Side-chain edits in a minibinder against a DNA topology modulation protein

The target is a DNA topology modulation protein from the Terrabacteria group.

Target sequence: MQRIWITGSSGSGKTTLANIIGSKLNIPVYHNDKIFWLDNWQQRPVNEQINIAKGISEKDRWIYEGNRFNYYKKDGRYNRCDTIIFLEINRFTCLYRFVRRYLKYRGTQRPDITEGCIEKIDSDIVKYILFDYPKRKTERQKLFNEAKKDKKNVVILSGKKSINKWLKTL

Starting binder sequence: SPDPFLPEVYLAYSPEQQAGVIELGRLKLRRAARERGHSDEEAEAMYRVFRAVMLRIYAEAAQ

This is the structural model for those sequences.
Amino acid sequence: MQRIWITGSSGSGKTTLANIIGSKLNIPVYHNDKIFWLDNWQQRPVNEQINIAKGISEKDRWIYEGNRFNYYKKDGRYNRCDTIIFLEINRFTCLYRFVRRYLKYRGTQRPDITEGCIEKIDSDIVKYILFDYPKRKTERQKLFNEAKKDKKNVVILSGKKSINKWLKTL
Amino acid sequence: SPDPFLPEVYLAYSPEQQAGVIELGRLKLRRAARERGHSDEEAEAMYRVFRAVMLRIYAEAAQ
Repeated sequence: MQRIWITGSSGSGKTTLANIIGSKLNIPVYHNDKIFWLDNWQQRPVNEQINIAKGISEKDRWIYEGNRFNYYKKDGRYNRCDTIIFLEINRFTCLYRFVRRYLKYRGTQRPDITEGCIEKIDSDIVKYILFDYPKRKTERQKLFNEAKKDKKNVVILSGKKSINKWLKTL
Repeated sequence: SPDPFLPEVYLAYSPEQQAGVIELGRLKLRRAARERGHSDEEAEAMYRVFRAVMLRIYAEAAQ
């Protein structure tokens, strides 16, 4: 493994895993957030994002962590990767993080967050986290099927135990 | 096997099975909290929000 794409939803542990693999294998780690954002929290223009990602993907050894599905073929990331790691979304981990942020607002700066605020929680956000399965499944399934067809090294990791077990094989 | 949290699956269950689905959600949130070094009290607070929202979703789907 020398050119590794790590994909998974926000909060899935992509950044942590990328750094662990990079340290173990002595491979440079590149983060989508550093490509996506300018220093002033403005989004970098998409063409500049593609050019930066292309410059990374042309290197012999890299770890890219991120979910930019709208240009992953244009930037050479998919063509040049030898390994794709799919961090599966643990929906209860995502839900935990969402609710925890909500309760922090209630407990810190927003004393008006009450049972009425629970009524105002958008059920659609909770449905999205728990049940937006077709959208996330479709995008990941397309990439997974393509990667298997192209005989990429495909690794599927779900949860801390499977990640730790897999890391011991490196 | 079907996802027990989906409204159409949950609403087809008996009251005892429905209570089991809600308890499963509690256990899943407790696990998420423990994996982050958070207390069971934090998990319980998050479970109360989860339960309220899910019961609202199920009530809306039952209409």

All structures here are predicted, and every binding outcome is computed from them rather than measured.

The first mutant puts tryptophan in place of Phe50, in the binder's third helix, and is predicted to weaken binding. Phenylalanine rests against the target's Phe92 and Leu95, whereas tryptophan keeps only Leu95. The larger ring probably fits this hydrophobic patch less well, and the starting binder remains the parent sequence.

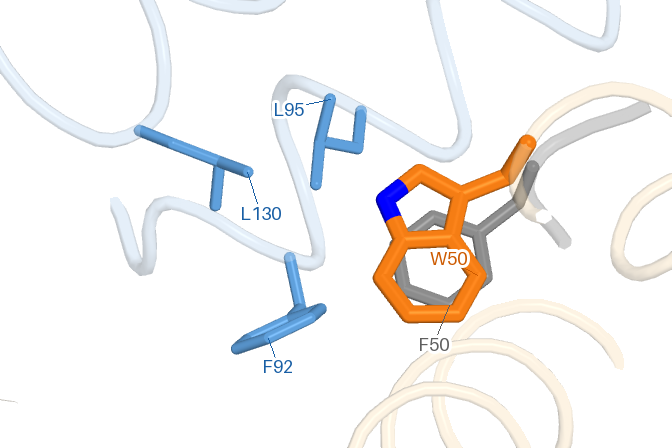
Tryptophan (orange) in place of the binder's Phe50 (gray), with target residues Phe92, Leu95 and Leu130 in blue. Only one of the repeated predictions is pictured each time, with dashes for its possible hydrogen bonds; the discussion ignores those that don't recur across predictions.

Tyrosine in place of His38, in the loop before the third helix, leaves predicted binding about the same. Both rings lie against the target's Tyr96 and Arg100, but only histidine hydrogen-bonds to them, so ring contact may matter more than those bonds. The edit is not kept.

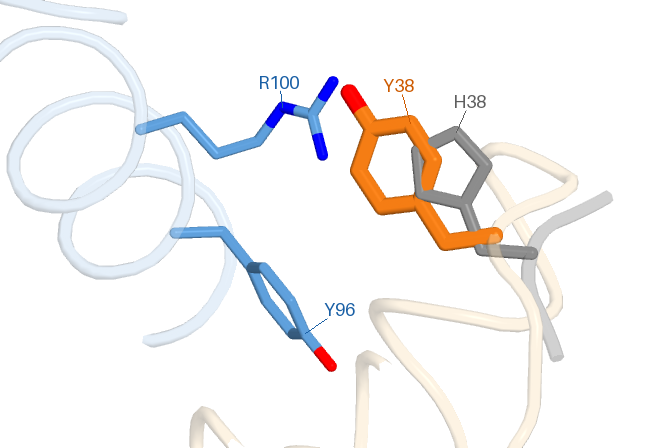
Tyrosine in place of His38 near target Tyr96 and Arg100, with the old binder laid onto the new pose.

With glutamate in place of Arg56 and valine in place of Ile57, both in the third helix, the modelled interface deteriorates sharply. In the parent sequence, Arg56 hydrogen-bonds to the target's Ser123 and the backbone of Ile118, Glu119 and Ile121, while Ile57 meets target Ser123, Val126 and Lys127. The mutant cannot be placed reliably on the target, and neither edit can be blamed alone.

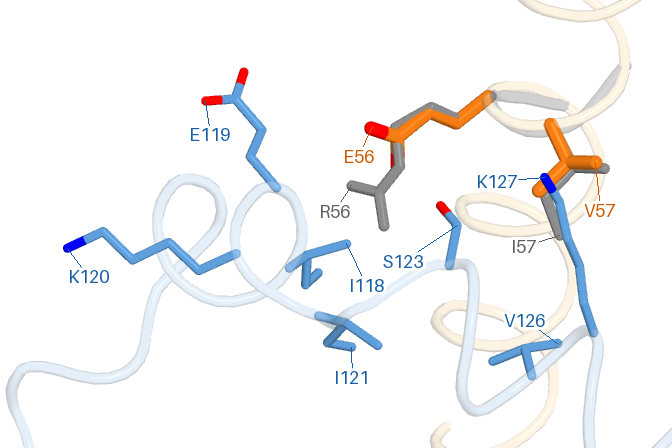
Glutamate and valine in place of Arg56 and Ile57, overlaid on the parent pose near target Ile118, Ser123 and Lys127.

Methionine in place of Leu6, in the binder's opening loop, makes no clear difference to predicted binding. Either hydrophobic side chain leans on the target's Phe131, and the parent sequence keeps its leucine.

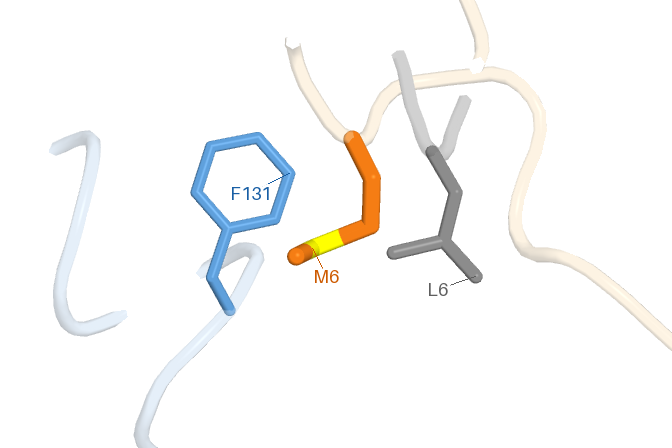
Methionine in place of Leu6 beside target Phe131.

Phenylalanine in place of Met54, together with lysine in place of Arg56, is predicted to weaken binding. From the third helix, the new ring keeps target Leu130 but trades Phe131 for Leu95, while lysine gives up arginine's hydrogen bonds and only grazes target Ser123. The binder's Phe5 also loses target Phe131. Uncovering that aromatic residue may be costly, though the two edits' effects cannot be separated.

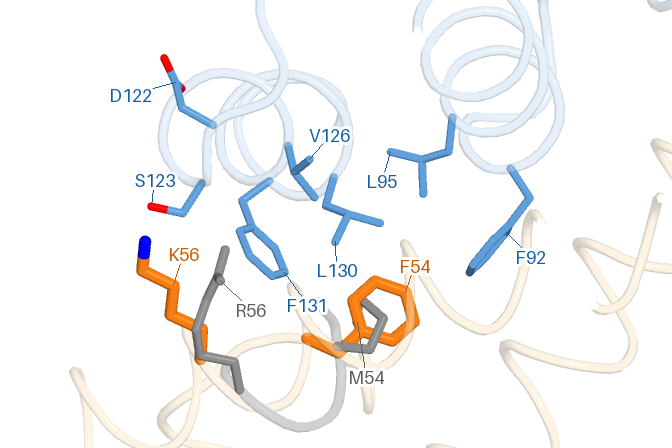
Phenylalanine and lysine in place of Met54 and Arg56, with target Leu95, Ser123, Leu130 and Phe131.

With glutamine in place of Arg56, the modelled interface improves. Glutamine makes none of arginine's hydrogen bonds and merely brushes target Ile118. Elsewhere, the binder's Leu29, Val49 and Val53 gain contact with target Leu95, Ile118 and Ser123, respectively, so a smaller, neutral side chain may let the helices settle better. This mutant becomes the parent sequence.

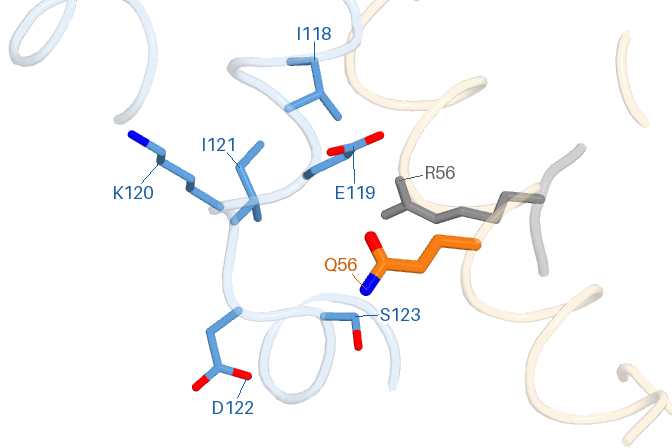
Glutamine in place of Arg56 beside the target stretch from Ile118 to Ser123.

Arginine in place of Leu6 is predicted to weaken binding greatly. It still touches target Phe131 and adds a hydrogen bond to that residue's backbone, but the binder's Met54 loses its own contact there. One plausible cost is bringing a positive charge near the target's Lys135.

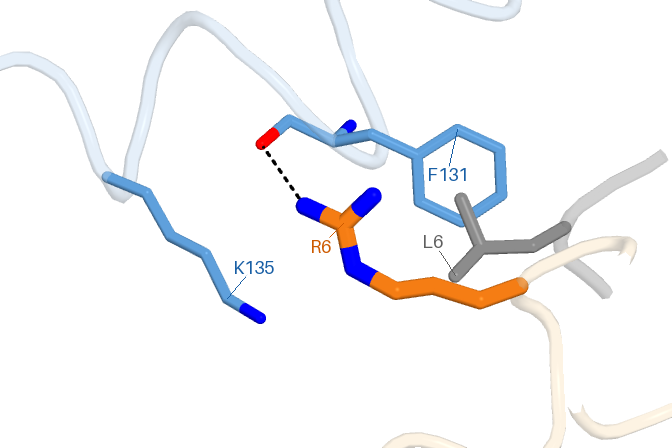
Arginine in place of Leu6, with target Phe131 and Lys135.

Glutamine in place of Asp3, also in the opening loop, makes the modelled interface deteriorate severely. Aspartate forms a salt bridge with the target's Arg91, which a neutral amide cannot reproduce. No dependable bound arrangement emerges, suggesting that this charge pair helps anchor the loop.

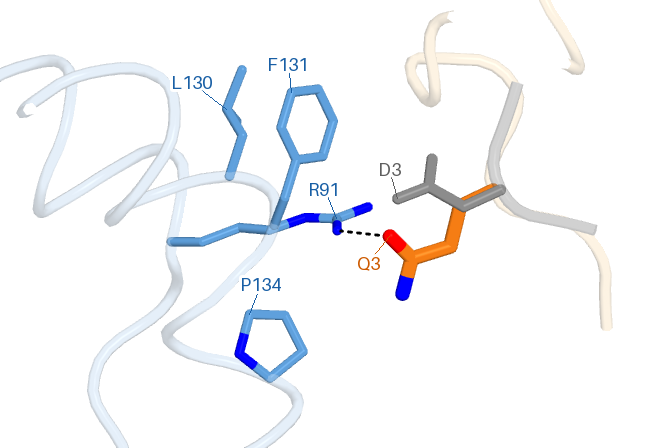
Glutamine in place of Asp3, with target Arg91, Leu130, Phe131 and Pro134.

Much weaker binding is predicted for phenylalanine in place of Pro7, at the start of the first helix. Proline sits against target Phe131, and its compact, rigid ring may also shape the neighbouring loop. The mutant's placement is too uncertain to say what phenylalanine touches.

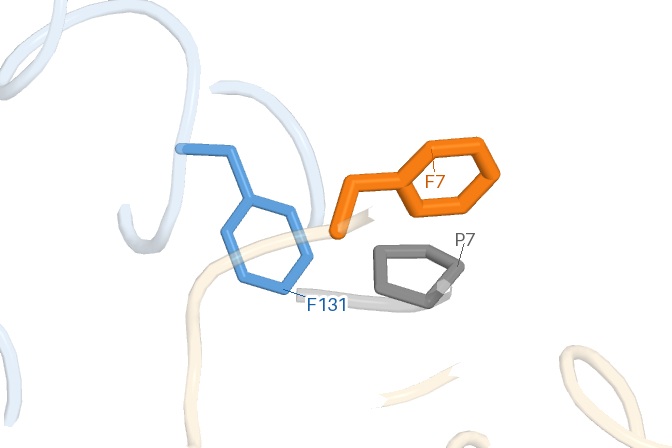
Phenylalanine in place of Pro7, overlaid on the parent pose beside target Phe131.

The next mutant has tyrosine in place of Met46 and arginine in place of Glu60, both in the third helix, and the modelled interface deteriorates greatly. Like methionine, tyrosine reaches target Tyr96, Val99, Arg100 and Leu103. However, arginine forfeits Glu60's salt bridge to target Lys127, and the binder's Glu42 loses its bridge to target Arg100. Both added bulk and reversed charge could contribute.

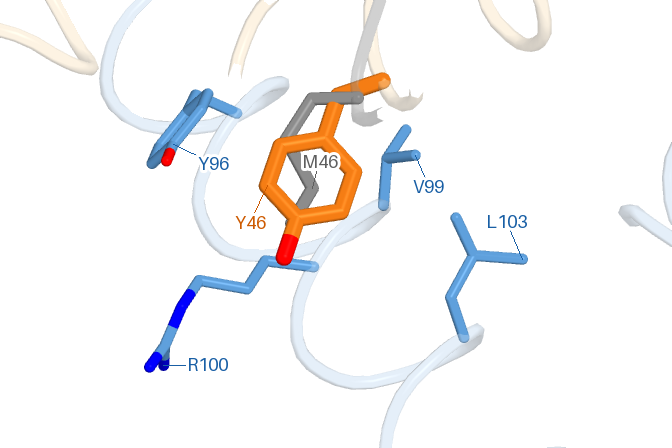
Tyrosine in place of Met46 among target Tyr96, Val99, Arg100 and Leu103.

Phenylalanine in place of Met46, as a single edit, is predicted to weaken binding. The ring keeps methionine's partners, yet the bridge from the binder's Glu42 to target Arg100 disappears again, and the binder's Met54 parts from target Phe131. A rigid aromatic group here seems to disturb other contacts.

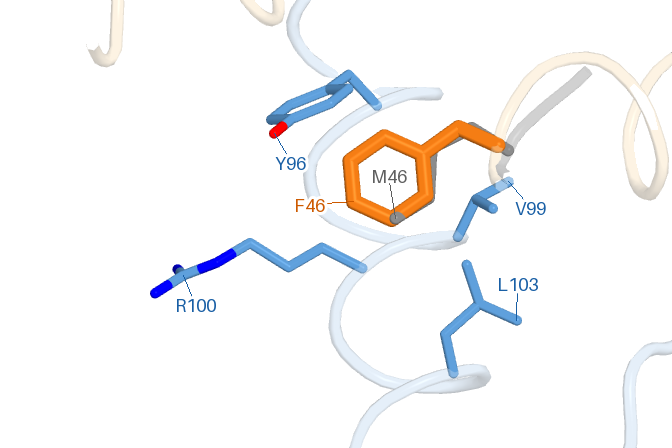
Phenylalanine in place of Met46 among target Tyr96, Val99, Arg100 and Leu103.

With glutamate in place of Met46, predicted binding weakens drastically, and the model finds no convincing way to seat the binder. Although target Arg100 offers a positive charge, methionine also covers target Tyr96, Val99 and Leu103, a largely nonpolar surface where burying a carboxylate is probably expensive.

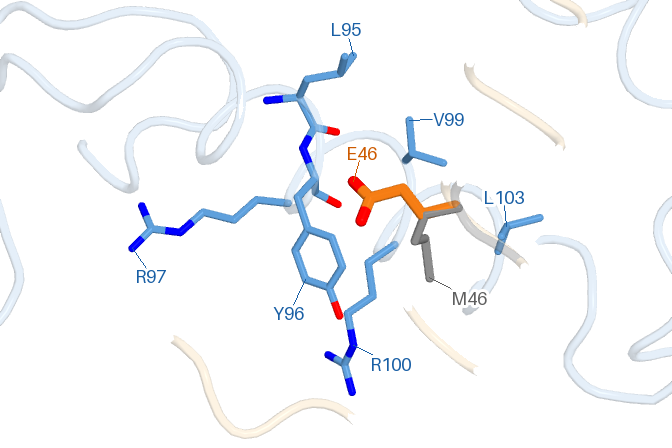
Glutamate in place of Met46, overlaid on the parent pose near target Tyr96, Val99, Arg100 and Leu103.

Aspartate in place of Leu6, combined with valine in place of Met46, is predicted to strengthen binding. Asp6 exchanges contact with target Phe131 for a salt bridge to Lys135. Val46 no longer reaches target Leu103 but still covers Tyr96, Val99 and Arg100. A few other contacts go, including the bridge from the binder's Glu60 to target Lys127. The new charge pair, the compact valine or both could explain the gain, and both edits join Gln56 in the parent sequence.

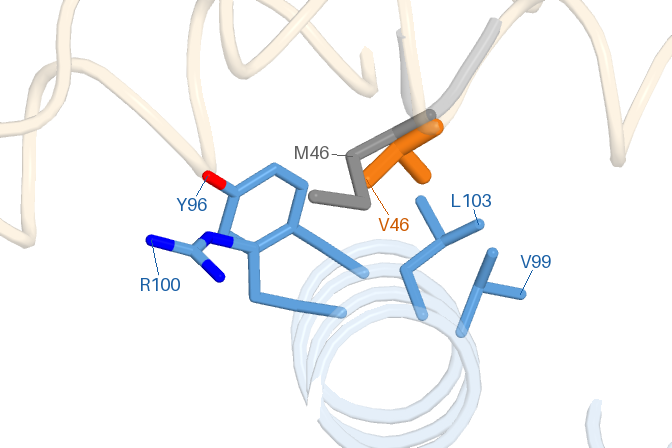
Valine in place of Met46, with target Tyr96, Val99, Arg100 and Leu103.

Asparagine in place of Phe5, in the opening loop, causes the modelled interface to deteriorate badly. Phenylalanine spans the target's Phe92 and Phe131, whereas the small, polar asparagine finds no lasting partner. The binder shifts and its Asp3 loses the salt bridge to target Arg91, so the aromatic cluster appears to hold this end in position.

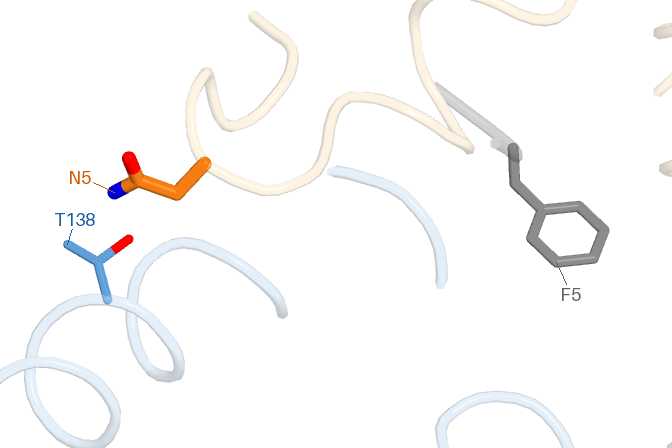
Asparagine in place of Phe5, with target Thr138 and the old binder laid onto the new pose.

Arginine in place of Glu42 and isoleucine in place of Val49, both in the third helix, are together predicted to weaken binding severely. In the parent sequence, Glu42 pairs with target Arg100, and Val49 nestles against target Val99 and Leu103. Repulsion between the arginines is a reasonable guess, but the mutant has no trustworthy pose and isoleucine's extra bulk may also matter.

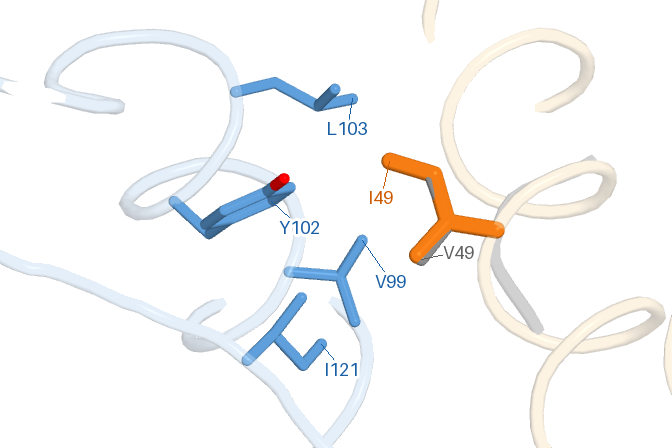
Isoleucine in place of Val49, overlaid on the parent pose near target Val99, Tyr102, Leu103 and Ile121.

With aspartate in place of Arg36, in the second helix, the modelled interface improves. Arginine lies against target Tyr96 and Arg97, putting two positive charges close together. Aspartate instead forms salt bridges with target Arg97 and Lys160, apparently turning repulsion into attraction. The binder's Ala32 also gains contact with target Thr93, and its His38 hydrogen-bonds to target Arg100. The edit is carried into the parent sequence.

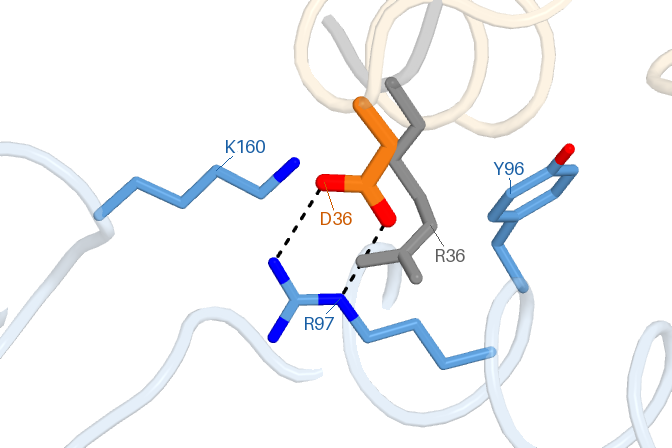
Aspartate in place of Arg36, with target Tyr96, Arg97 and Lys160.

Tyrosine in place of Lys28 in the second helix, with methionine in place of Val53 in the third, leaves predicted binding essentially unchanged. Tyrosine meets target Phe92 as lysine does, and methionine adds target Asp122 to valine's contacts with Ser123 and Val126. The larger pair brings no evident benefit, and neither edit is kept.

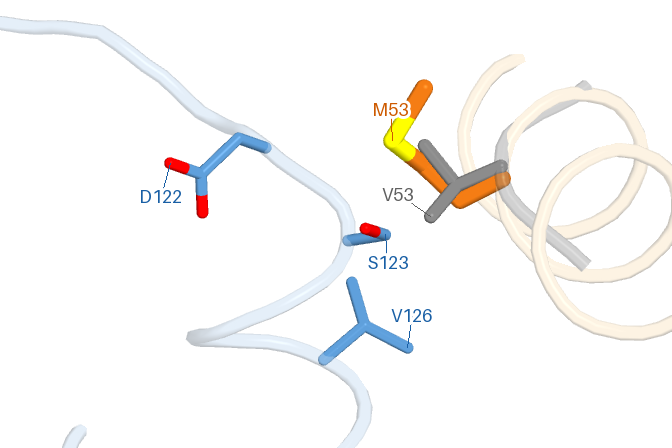
Methionine in place of Val53 beside target Asp122, Ser123 and Val126.

Tyrosine in place of Leu29, in the second helix, is predicted to weaken binding. It retains leucine's contacts with target Phe92 and Tyr96 and adds Leu95, so the contacts alone do not explain the result.

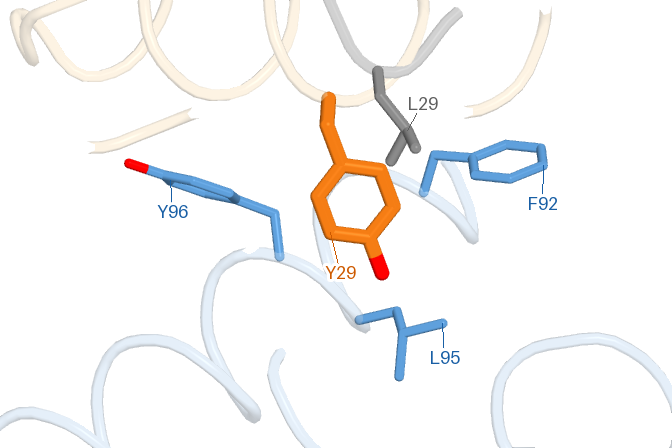
Tyrosine in place of Leu29, with target Phe92, Leu95 and Tyr96.

The best design in the series carries Asp6, Asp36, Val46 and Gln56. Its interface is modelled with confidence, and it is predicted to bind far more strongly than the starting binder.

Final binder sequence: SPDPFDPEVYLAYSPEQQAGVIELGRLKLRRAAREDGHSDEEAEAVYRVFRAVMLQIYAEAAQ

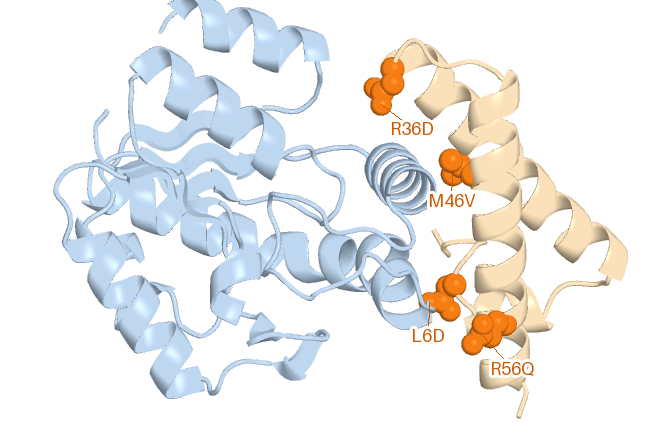
The whole final complex, with the target in pale blue, the binder in pale orange and the side chains that differ from the start as orange spheres.

For this target, the predictions favor a closely fitted hydrophobic centre. The binder's Phe5, Pro7 and Met54 gather around target Phe131, while its Leu29 and Phe50 cover target Phe92, Leu95 and Tyr96. Along the third helix, Val46, Val49, Val53 and Ile57 extend that surface across target Val99, Leu103 and Val126. Position 5 appears to need its aromatic ring, position 7 is best left as proline, and position 46 suits a nonaromatic hydrophobic residue such as valine or methionine.

Around that centre, the predictions favor acidic side chains facing the target's positive charges: the binder's Asp3 with target Arg91, Asp6 with Lys135, Asp36 with Arg97 and Lys160, and Glu42 with Arg100. Binder position 38 accepts histidine or tyrosine, and neutral glutamine does better than arginine at 56 despite losing hydrogen bonds. On the binder, the models argue against larger aromatic rings at 7, 29, 46 and 50, a negative charge at 46, removing the charge at 3, and arginine at 6 or 36, where the target is already positive.